# Single changes to a helical minibinder against a YolD-like protein

The starting design was a 63-residue helical minibinder directed at a YolD-like family protein from Alkalihalobacillus trypoxylicola. Nothing was assayed: the structures and all effects on binding are model predictions.

Target sequence: MSEAIHLRRGNKLWEANFILPEQKEALRDLEKEESKVPQPMLDEQELYELGLVAHDSLKHTLDVKVTYWDKGFYKDVVGIVGHIDHQGGRFKLSVGEEYTWVDIDKLSHIERI

Starting design: DEEEEAEEVERLARRILEEFRRGGGPASAFLRIIRRLLRRNPNEPARRLLRRFIFIVVVLLPD

Co-folded model of the target and the binder:
Amino acid sequence: MSEAIHLRRGNKLWEANFILPEQKEALRDLEKEESKVPQPMLDEQELYELGLVAHDSLKHTLDVKVTYWDKGFYKDVVGIVGHIDHQGGRFKLSVGEEYTWVDIDKLSHIERI
Amino acid sequence: DEEEEAEEVERLARRILEEFRRGGGPASAFLRIIRRLLRRNPNEPARRLLRRFIFIVVVLLPD
């Protein structure tokens, strides 16, 4: 009786299995957002302790592994602590002949290696 | 503002560093002073500045 309805239903089911490129991109973006973690919040004791490790690196030219938060993810970098930018709230980390800045507000951990 | 708070933090840093250089009290005394300042400054920008300050002061301590 409803053959036209069945054909319509069959076409709708076939179309539902087709994913547009824009929808696939949106799903990837959603998955990336779901994987993000919040920025760290270290208390006063933790910051004091990490400062001691950074102090040793600065004074004795010792390599440290610095873990910091960047746009939803933690990253590690190995280097030697150098100049402190007091106004910017960041410190310089020498990585071979290059350098990078680490924002103190995004700092998660520092350890000797 | 931020400039006034930065000046206050810098003055405190010099005082704490001077006490450390003269064989002052343990790290607990430093932390107690910082916690008092954090209670006095409830807004988030000031608290963020004070937390940065802890790290900076400790990194710059003399040996």
């Amino acid at each position: 009786m409803s053959e036209a309805i069945h054909l319509r239903r069959g076409n709708k089911l076939w179309e539902a299995n087709f994913i547009l490129p824009e929808q696939k991109e949106a799903l990837r973006d959603l998955e990336k957002e779901e994987s993000k973690v919040p920025q760290p919040m270290l208390d006063e004791q933790e910051l004091y302790e990490l400062g001691l490790v950074a102090h040793d690196s600065l004074k004795h030219t010792l390599d440290v592994k610095v873990t910091y938060w960047d746009k939803g993810f933690y990253k590690d970098v190995v280097g030697i602590v150098g100049h402190i930018d007091h106004q910017g709230g960041r410190f310089k980390l020498s990585v071979g002949e290059e350098y990078t800045w680490v924002d103190i507000d995004k700092l998660s951990h520092i350890e000797r290696i | 503002d931020e400039e006034e708070e930065a000046e206050e933090v810098e003055r405190l840093a010099r005082r704490i560093l001077e006490e450390f250089r003269r064989g002052g009290g343990p790290a607990s005394a430093f932390l107690r002073i910082i916690r008092r300042l954090l209670r006095r400054n409830p807004n988030e920008p000031a608290r963020r500045l004070l937390r940065r300050f802890i790290f900076i002061v400790v990194v710059l301590l003399p040996d």

The binder's third helix lay between a target helix, running through Glu44, Leu47, Tyr48 and Gly51, and a surface that included Ile84, Phe91 and Ile104. It presented Ile54, Phe55, Ile56, Val58 and Val59, while its Arg52 formed a salt bridge with target Asp105. The binder's second helix rested against target Glu44 and Tyr48. Each candidate was compared with the incumbent, the best design up to that point.

## 1. Arg51Met

Arg51Met left predicted affinity essentially unchanged. In the binder's third helix, arginine had rested on target Leu47; methionine kept that contact and added Asp43 and Glu44, while binder Arg35 gained a salt bridge to Glu44. The positive charge at position 51 appeared dispensable, but the starting design remained the incumbent.

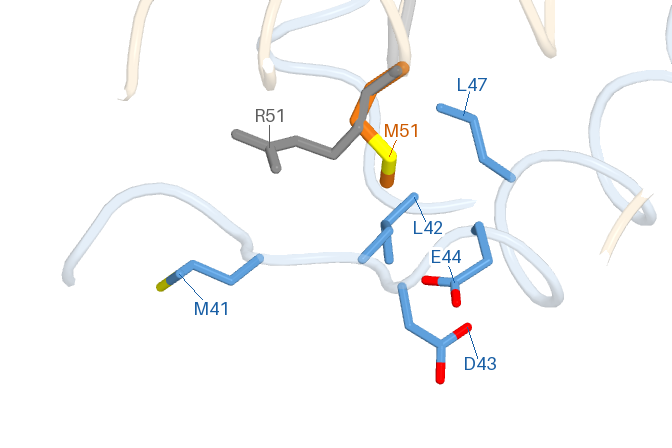
Arg51Met beside target Asp43, Glu44 and Leu47, with the old side chain gray, the new one orange and target residues blue. Dashes in these pictures mark polar contacts in a single prediction; the text counts only contacts that most of the models share.

## 2. Ile54Asp

Predicted affinity decreased sharply with Ile54Asp. The binder's isoleucine had packed against target Glu44, Leu47 and Tyr48, and the candidate could not be placed reliably. Aspartate probably removed a hydrophobic contact while bringing a negative charge close to Glu44.

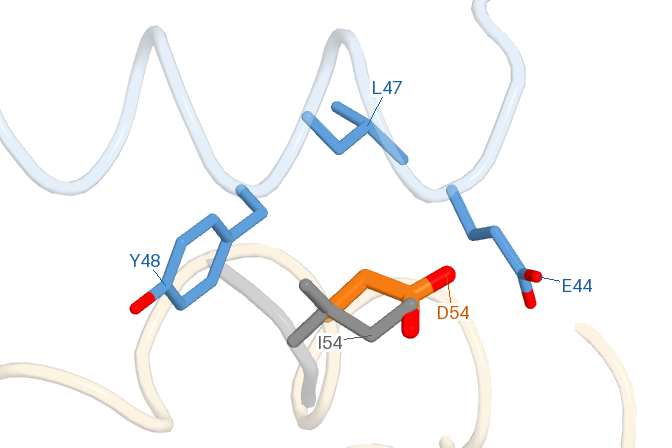
Ile54Asp with target Glu44, Leu47 and Tyr48.

## 3. Phe55Trp

Phe55Trp was computed to be unfavorable. The binder's phenylalanine occupied a pocket formed by target Leu50, Gly51, Ala54, Phe91, Ile104, Leu107 and Ile110. Tryptophan retained these partners and reached Leu47 and Ile84, but neighboring binder Ile54 lost its hold on target Leu47 and Tyr48. The larger ring may have filled the pocket at the expense of the packing beside it.

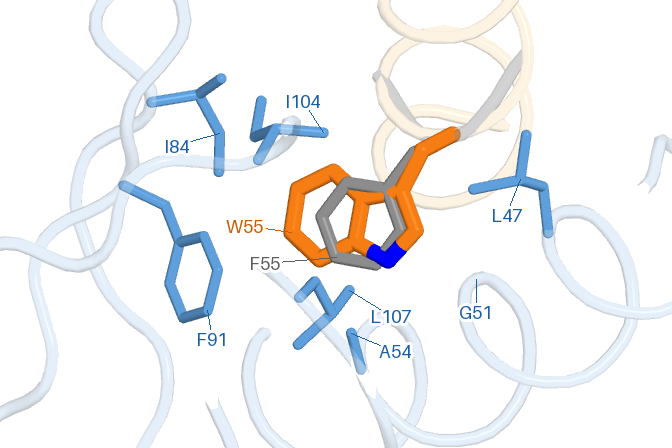
Phe55Trp among target Leu47, Ile84, Phe91, Ile104 and Leu107.

## 4. Ala27Val

Ala27Val was computed to be neutral. Alanine in the binder's second helix had touched target Tyr48, whereas valine made no persistent contact with the target. That peripheral contact seemed to contribute little, and the change was not kept.

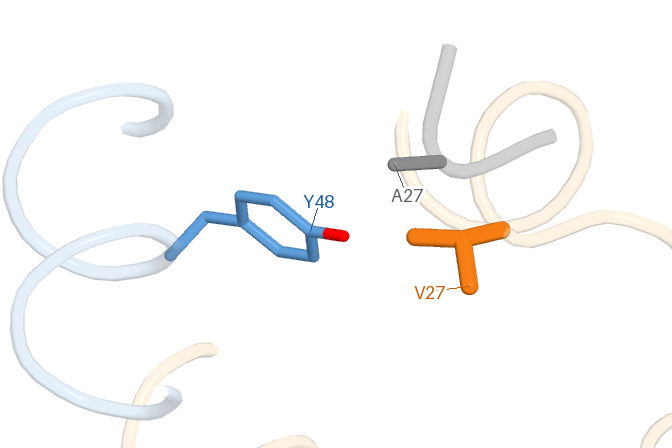
Ala27Val near target Tyr48.

## 5. Leu31Lys

With Leu31Lys, predicted affinity stayed about level. Leucine in the binder's second helix had lain against target Glu44 and Tyr48. Lysine still packed on Tyr48 and exchanged the Glu44 contact for a hydrogen bond to Gln45. Its flexible hydrocarbon stem plausibly stood in for leucine, though without displacing the incumbent.

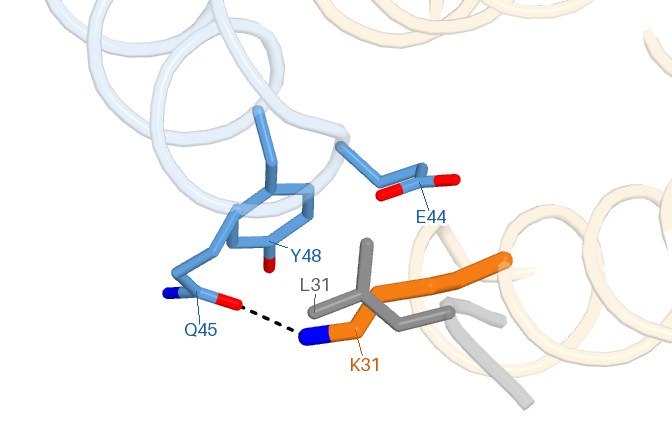
Leu31Lys with target Glu44, Gln45 and Tyr48.

## 6. Phe55Asp

Phe55Asp was computed to be strongly unfavorable. The binder lost the ring that had sat among target Leu50, Phe91, Ile104 and Leu107, and no dependable bound arrangement emerged. Aspartate would leave much of this pocket empty, and burying its charge among nonpolar side chains would be costly.

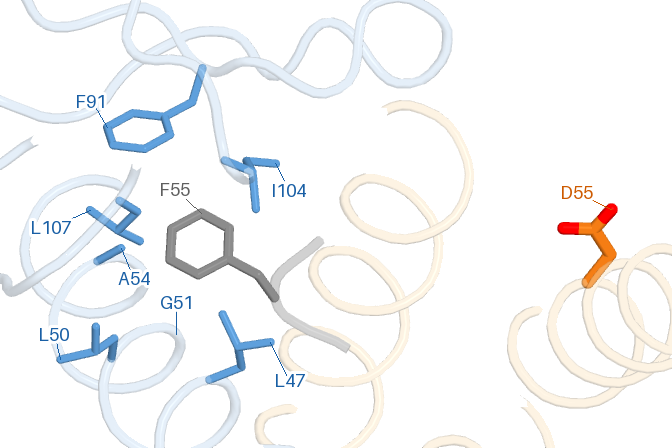
Phe55Asp laid onto the earlier design's pose, with target Leu50, Phe91, Ile104 and Leu107.

## 7. Ile56Lys

A large decrease in predicted affinity followed Ile56Lys. Isoleucine in the binder's third helix had contacted target Ile84, His86 and Ile104; with lysine, the binder's position became uncertain. A long, charged side chain was probably a poor partner for the two target isoleucines.

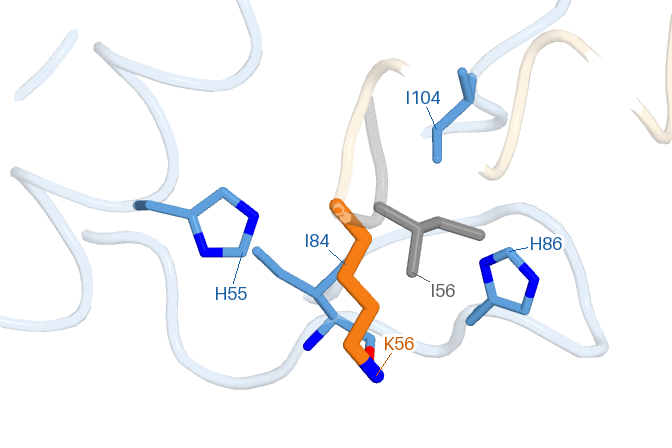
Ile56Lys with target Ile84, His86 and Ile104.

## 8. Leu60Ala

Leu60Ala made no appreciable difference to predicted affinity. Near the end of the binder's third helix, leucine had only grazed target Ile84, and alanine had no lasting contact. Little packing was apparently there to lose, and the incumbent kept its leucine.

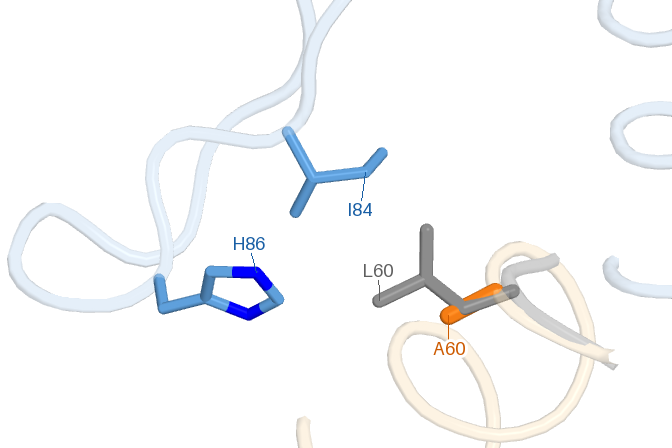
Leu60Ala near target Ile84 and His86.

## 9. Ile16Leu

Ile16Leu increased predicted affinity, and the candidate became the incumbent. Neither side chain, in the binder's first helix, made sustained contact with the target. Binder Arg35 gained a contact with target Glu44, but it had also done so with Arg51Met, to no benefit. The contacts therefore did not explain the gain, which might reflect leucine's greater helix propensity or altered packing within the binder.

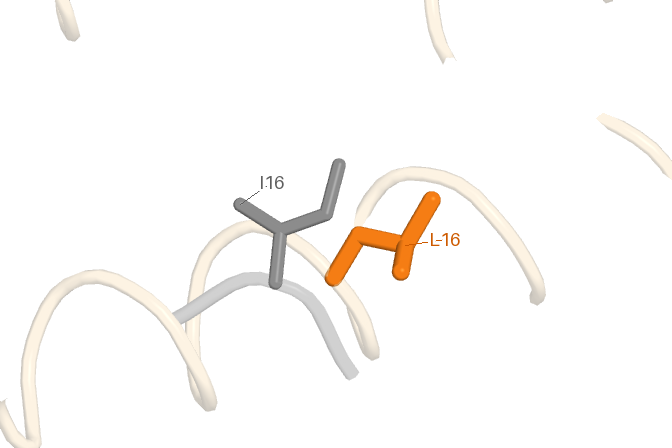
Ile16Leu with the old binder laid onto the new pose and no target residue close enough to draw.

## 10. Asp63Gln

Asp63Gln was computed to be strongly favorable and was carried forward alongside Ile16Leu. In the incumbent, the binder's C-terminal aspartate had merely brushed target His55. Glutamine packed against this histidine, which also gained a hydrogen bond to the backbone of binder Val58. Binder Arg21, Arg35 and Arg51 lost contacts with target His86, Glu44 and Asp43, respectively. The longer, neutral side chain may have seated the end of the helix well enough to outweigh those losses.

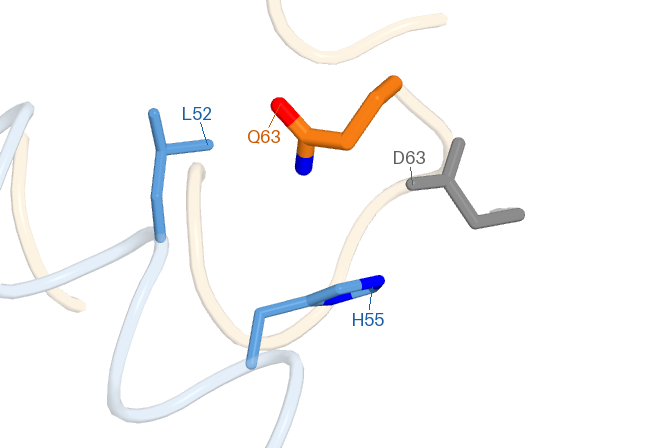
Asp63Gln with target Leu52 and His55, the old binder laid onto the new pose.

## 11. Gln63Tyr

Predicted affinity fell steeply with Gln63Tyr. Where glutamine had packed on target His55, tyrosine lay against target Lys59, and the hydrogen bond between the binder's Val58 backbone and His55 disappeared. The bulky ring seemed unable to take glutamine's place beside the histidine.

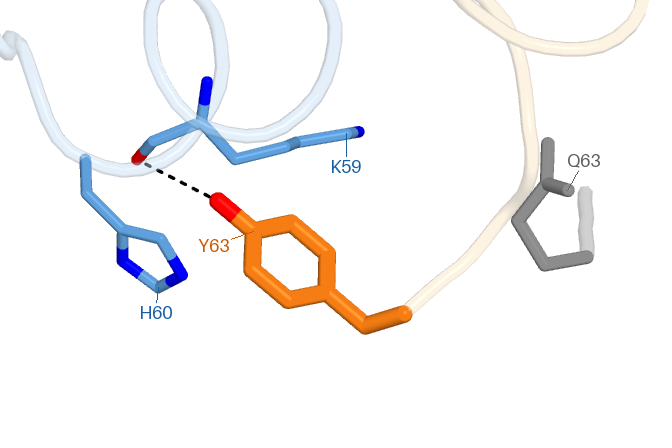
Gln63Tyr with target Lys59 and His60, the old binder laid onto the new pose.

## 12. Arg51Phe

Arg51Phe was computed to be highly unfavorable. Phenylalanine kept arginine's contact with target Leu47 and added Leu42 and Asp43, while the binder's second helix gained contacts with target Tyr48 and Glu44. However, binder Leu17 left target His86, and the Val58 hydrogen bond to target His55 was lost. Since flexible methionine had been tolerated in the starting design, the rigid ring may have shifted the binder on the target.

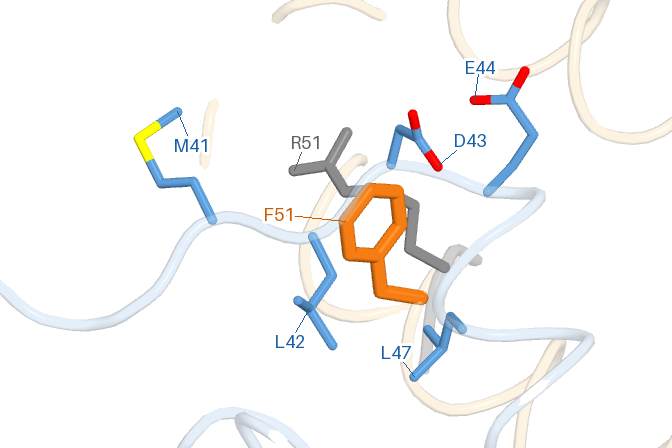
Arg51Phe beside target Leu42, Asp43 and Leu47.

## 13. Gln63Ser

Gln63Ser caused a large drop in predicted affinity. Serine gave up glutamine's packing on target His55 and only skimmed Lys59, and the Val58 backbone bond was again absent. New hydrogen bonds from binder Arg14 to target Gln87 and from binder Arg51 to the target's Leu42 backbone did not compensate. With serine and tyrosine both uncharged, glutamine's advantage probably came from its length and shape rather than from neutrality alone.

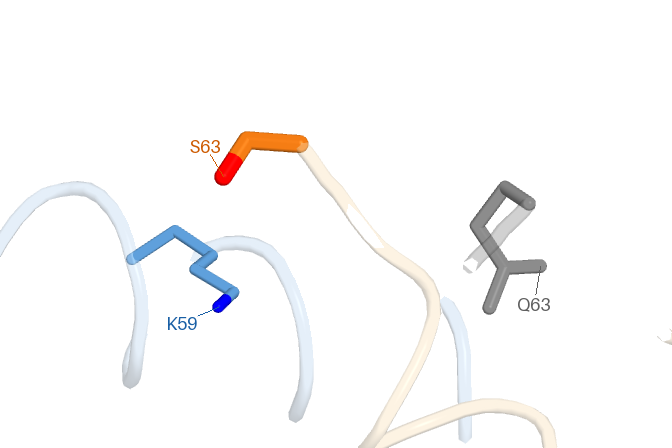
Gln63Ser near target Lys59, the old binder laid onto the new pose.

## 14. Leu31Phe

For Leu31Phe, the computed effect was markedly unfavorable. Both side chains packed on target Tyr48, but with phenylalanine, binder Ile54 lost its own contact with that tyrosine, and binder Val58 lost its bond to target His55. The ring may have crowded a space that leucine, and earlier lysine, could share with the third helix.

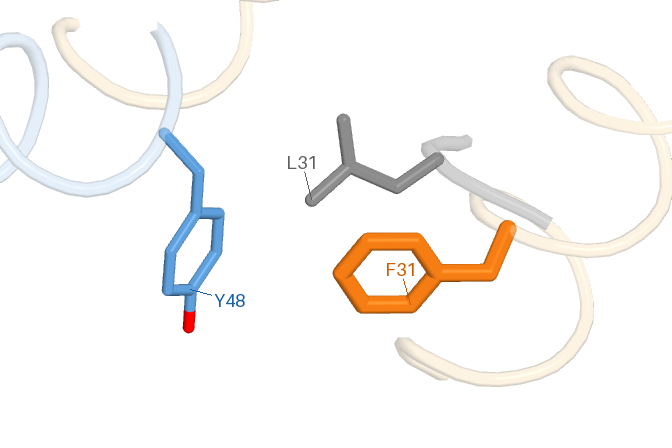
Leu31Phe against target Tyr48.

## 15. Ile56Lys

Made in the incumbent carrying Ile16Leu + Asp63Gln, Ile56Lys again decreased predicted affinity greatly. Lysine formed a hydrogen bond to the backbone of target His86, but gave up isoleucine's packing on Ile84, His86 and Ile104. Binder Arg52 also left target Ile104, and the Val58 backbone bond was lost. A polar contact was apparently poor compensation for uncovering this hydrophobic patch.

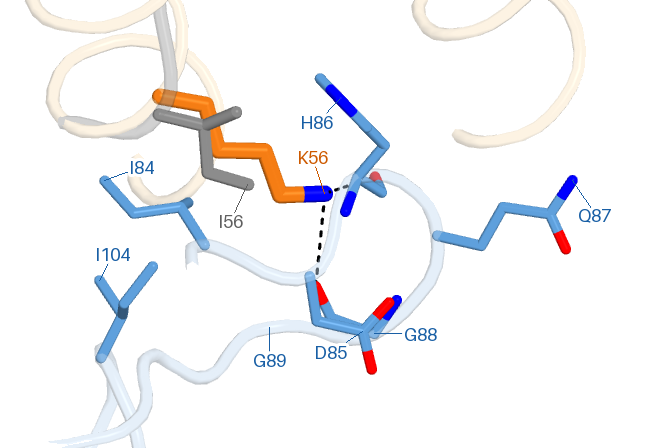
Ile56Lys with target Ile84, His86 and Ile104.

## 16. Ile56Arg

Ile56Arg was computed to be severely unfavorable. Arginine kept contact with target Ile84 and reached Gly88, but lost His86 and Ile104. Binder Leu17 also parted from target His86, although binder Arg52 gained packing on target Asp105. As with lysine, the result suggested that this site preferred a compact, nonpolar side chain.

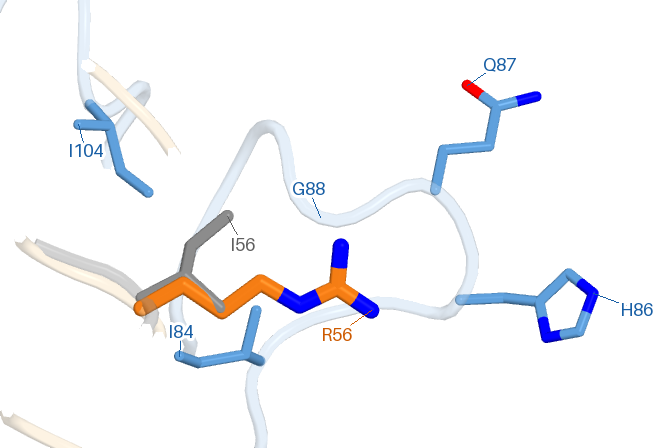
Ile56Arg with target Ile84, His86, Gly88 and Ile104.

## 17. Arg14Ser

Predicted affinity increased with Arg14Ser, and the change was retained. Arginine in the binder's first helix had rested on target Gln87, whereas serine only grazed His86. No substantial new contact accounted for the gain, though shortening a long side chain may have eased the approach to this target loop.

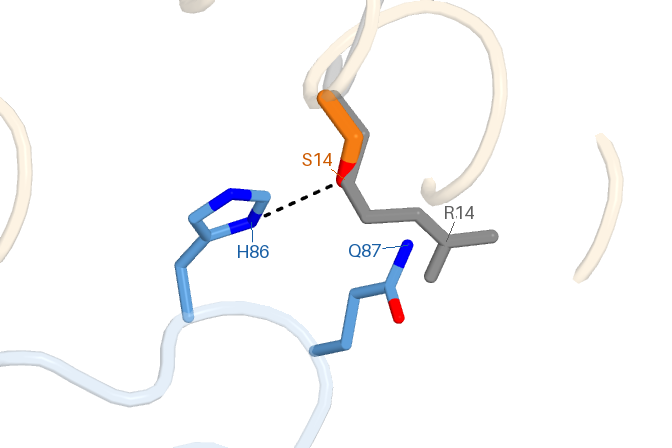
Arg14Ser near target His86 and Gln87.

## The resulting design and the target's preferences

The best design carried Arg14Ser + Ile16Leu + Asp63Gln. Its predicted affinity was far higher than that of the starting design, and its interface was modelled with confidence.

Final design: DEEEEAEEVERLASRLLEEFRRGGGPASAFLRIIRRLLRRNPNEPARRLLRRFIFIVVVLLPQ

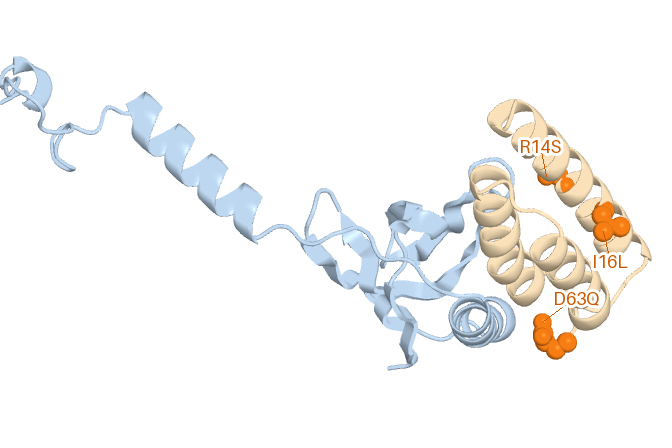
The final complex, with the target pale blue, the binder pale orange and side chains that differ from the start as orange spheres.

The predictions favored a hydrophobic core on the binder's third helix: Phe55 in the pocket around target Phe91 and Leu107, Ile54 against target Leu47 and Tyr48, and Ile56 against target Ile84 and Ile104. Binder Val58 and Val59 and the salt bridge from Arg52 to target Asp105 supported this core in the model but were never varied.

At the binder's C-terminus, the predictions favored Gln63, which packed on target Leu52 and His55 while the backbones of binder Val58 and Val59 hydrogen-bonded to that histidine. In the first helix they preferred Ser14 and Leu16, for reasons the contacts left open. Binder positions 27 and 60 tolerated the nonpolar replacements tried, and positions 31 and 51 accepted flexible side chains.

The predictions argued against aspartate at binder positions 54 and 55, lysine or arginine at 56, tryptophan at 55, phenylalanine at 31 or 51, and aspartate, serine or tyrosine at 63. Overall, they favored closely fitting side chains over larger ones that added contacts while disturbing their neighbors.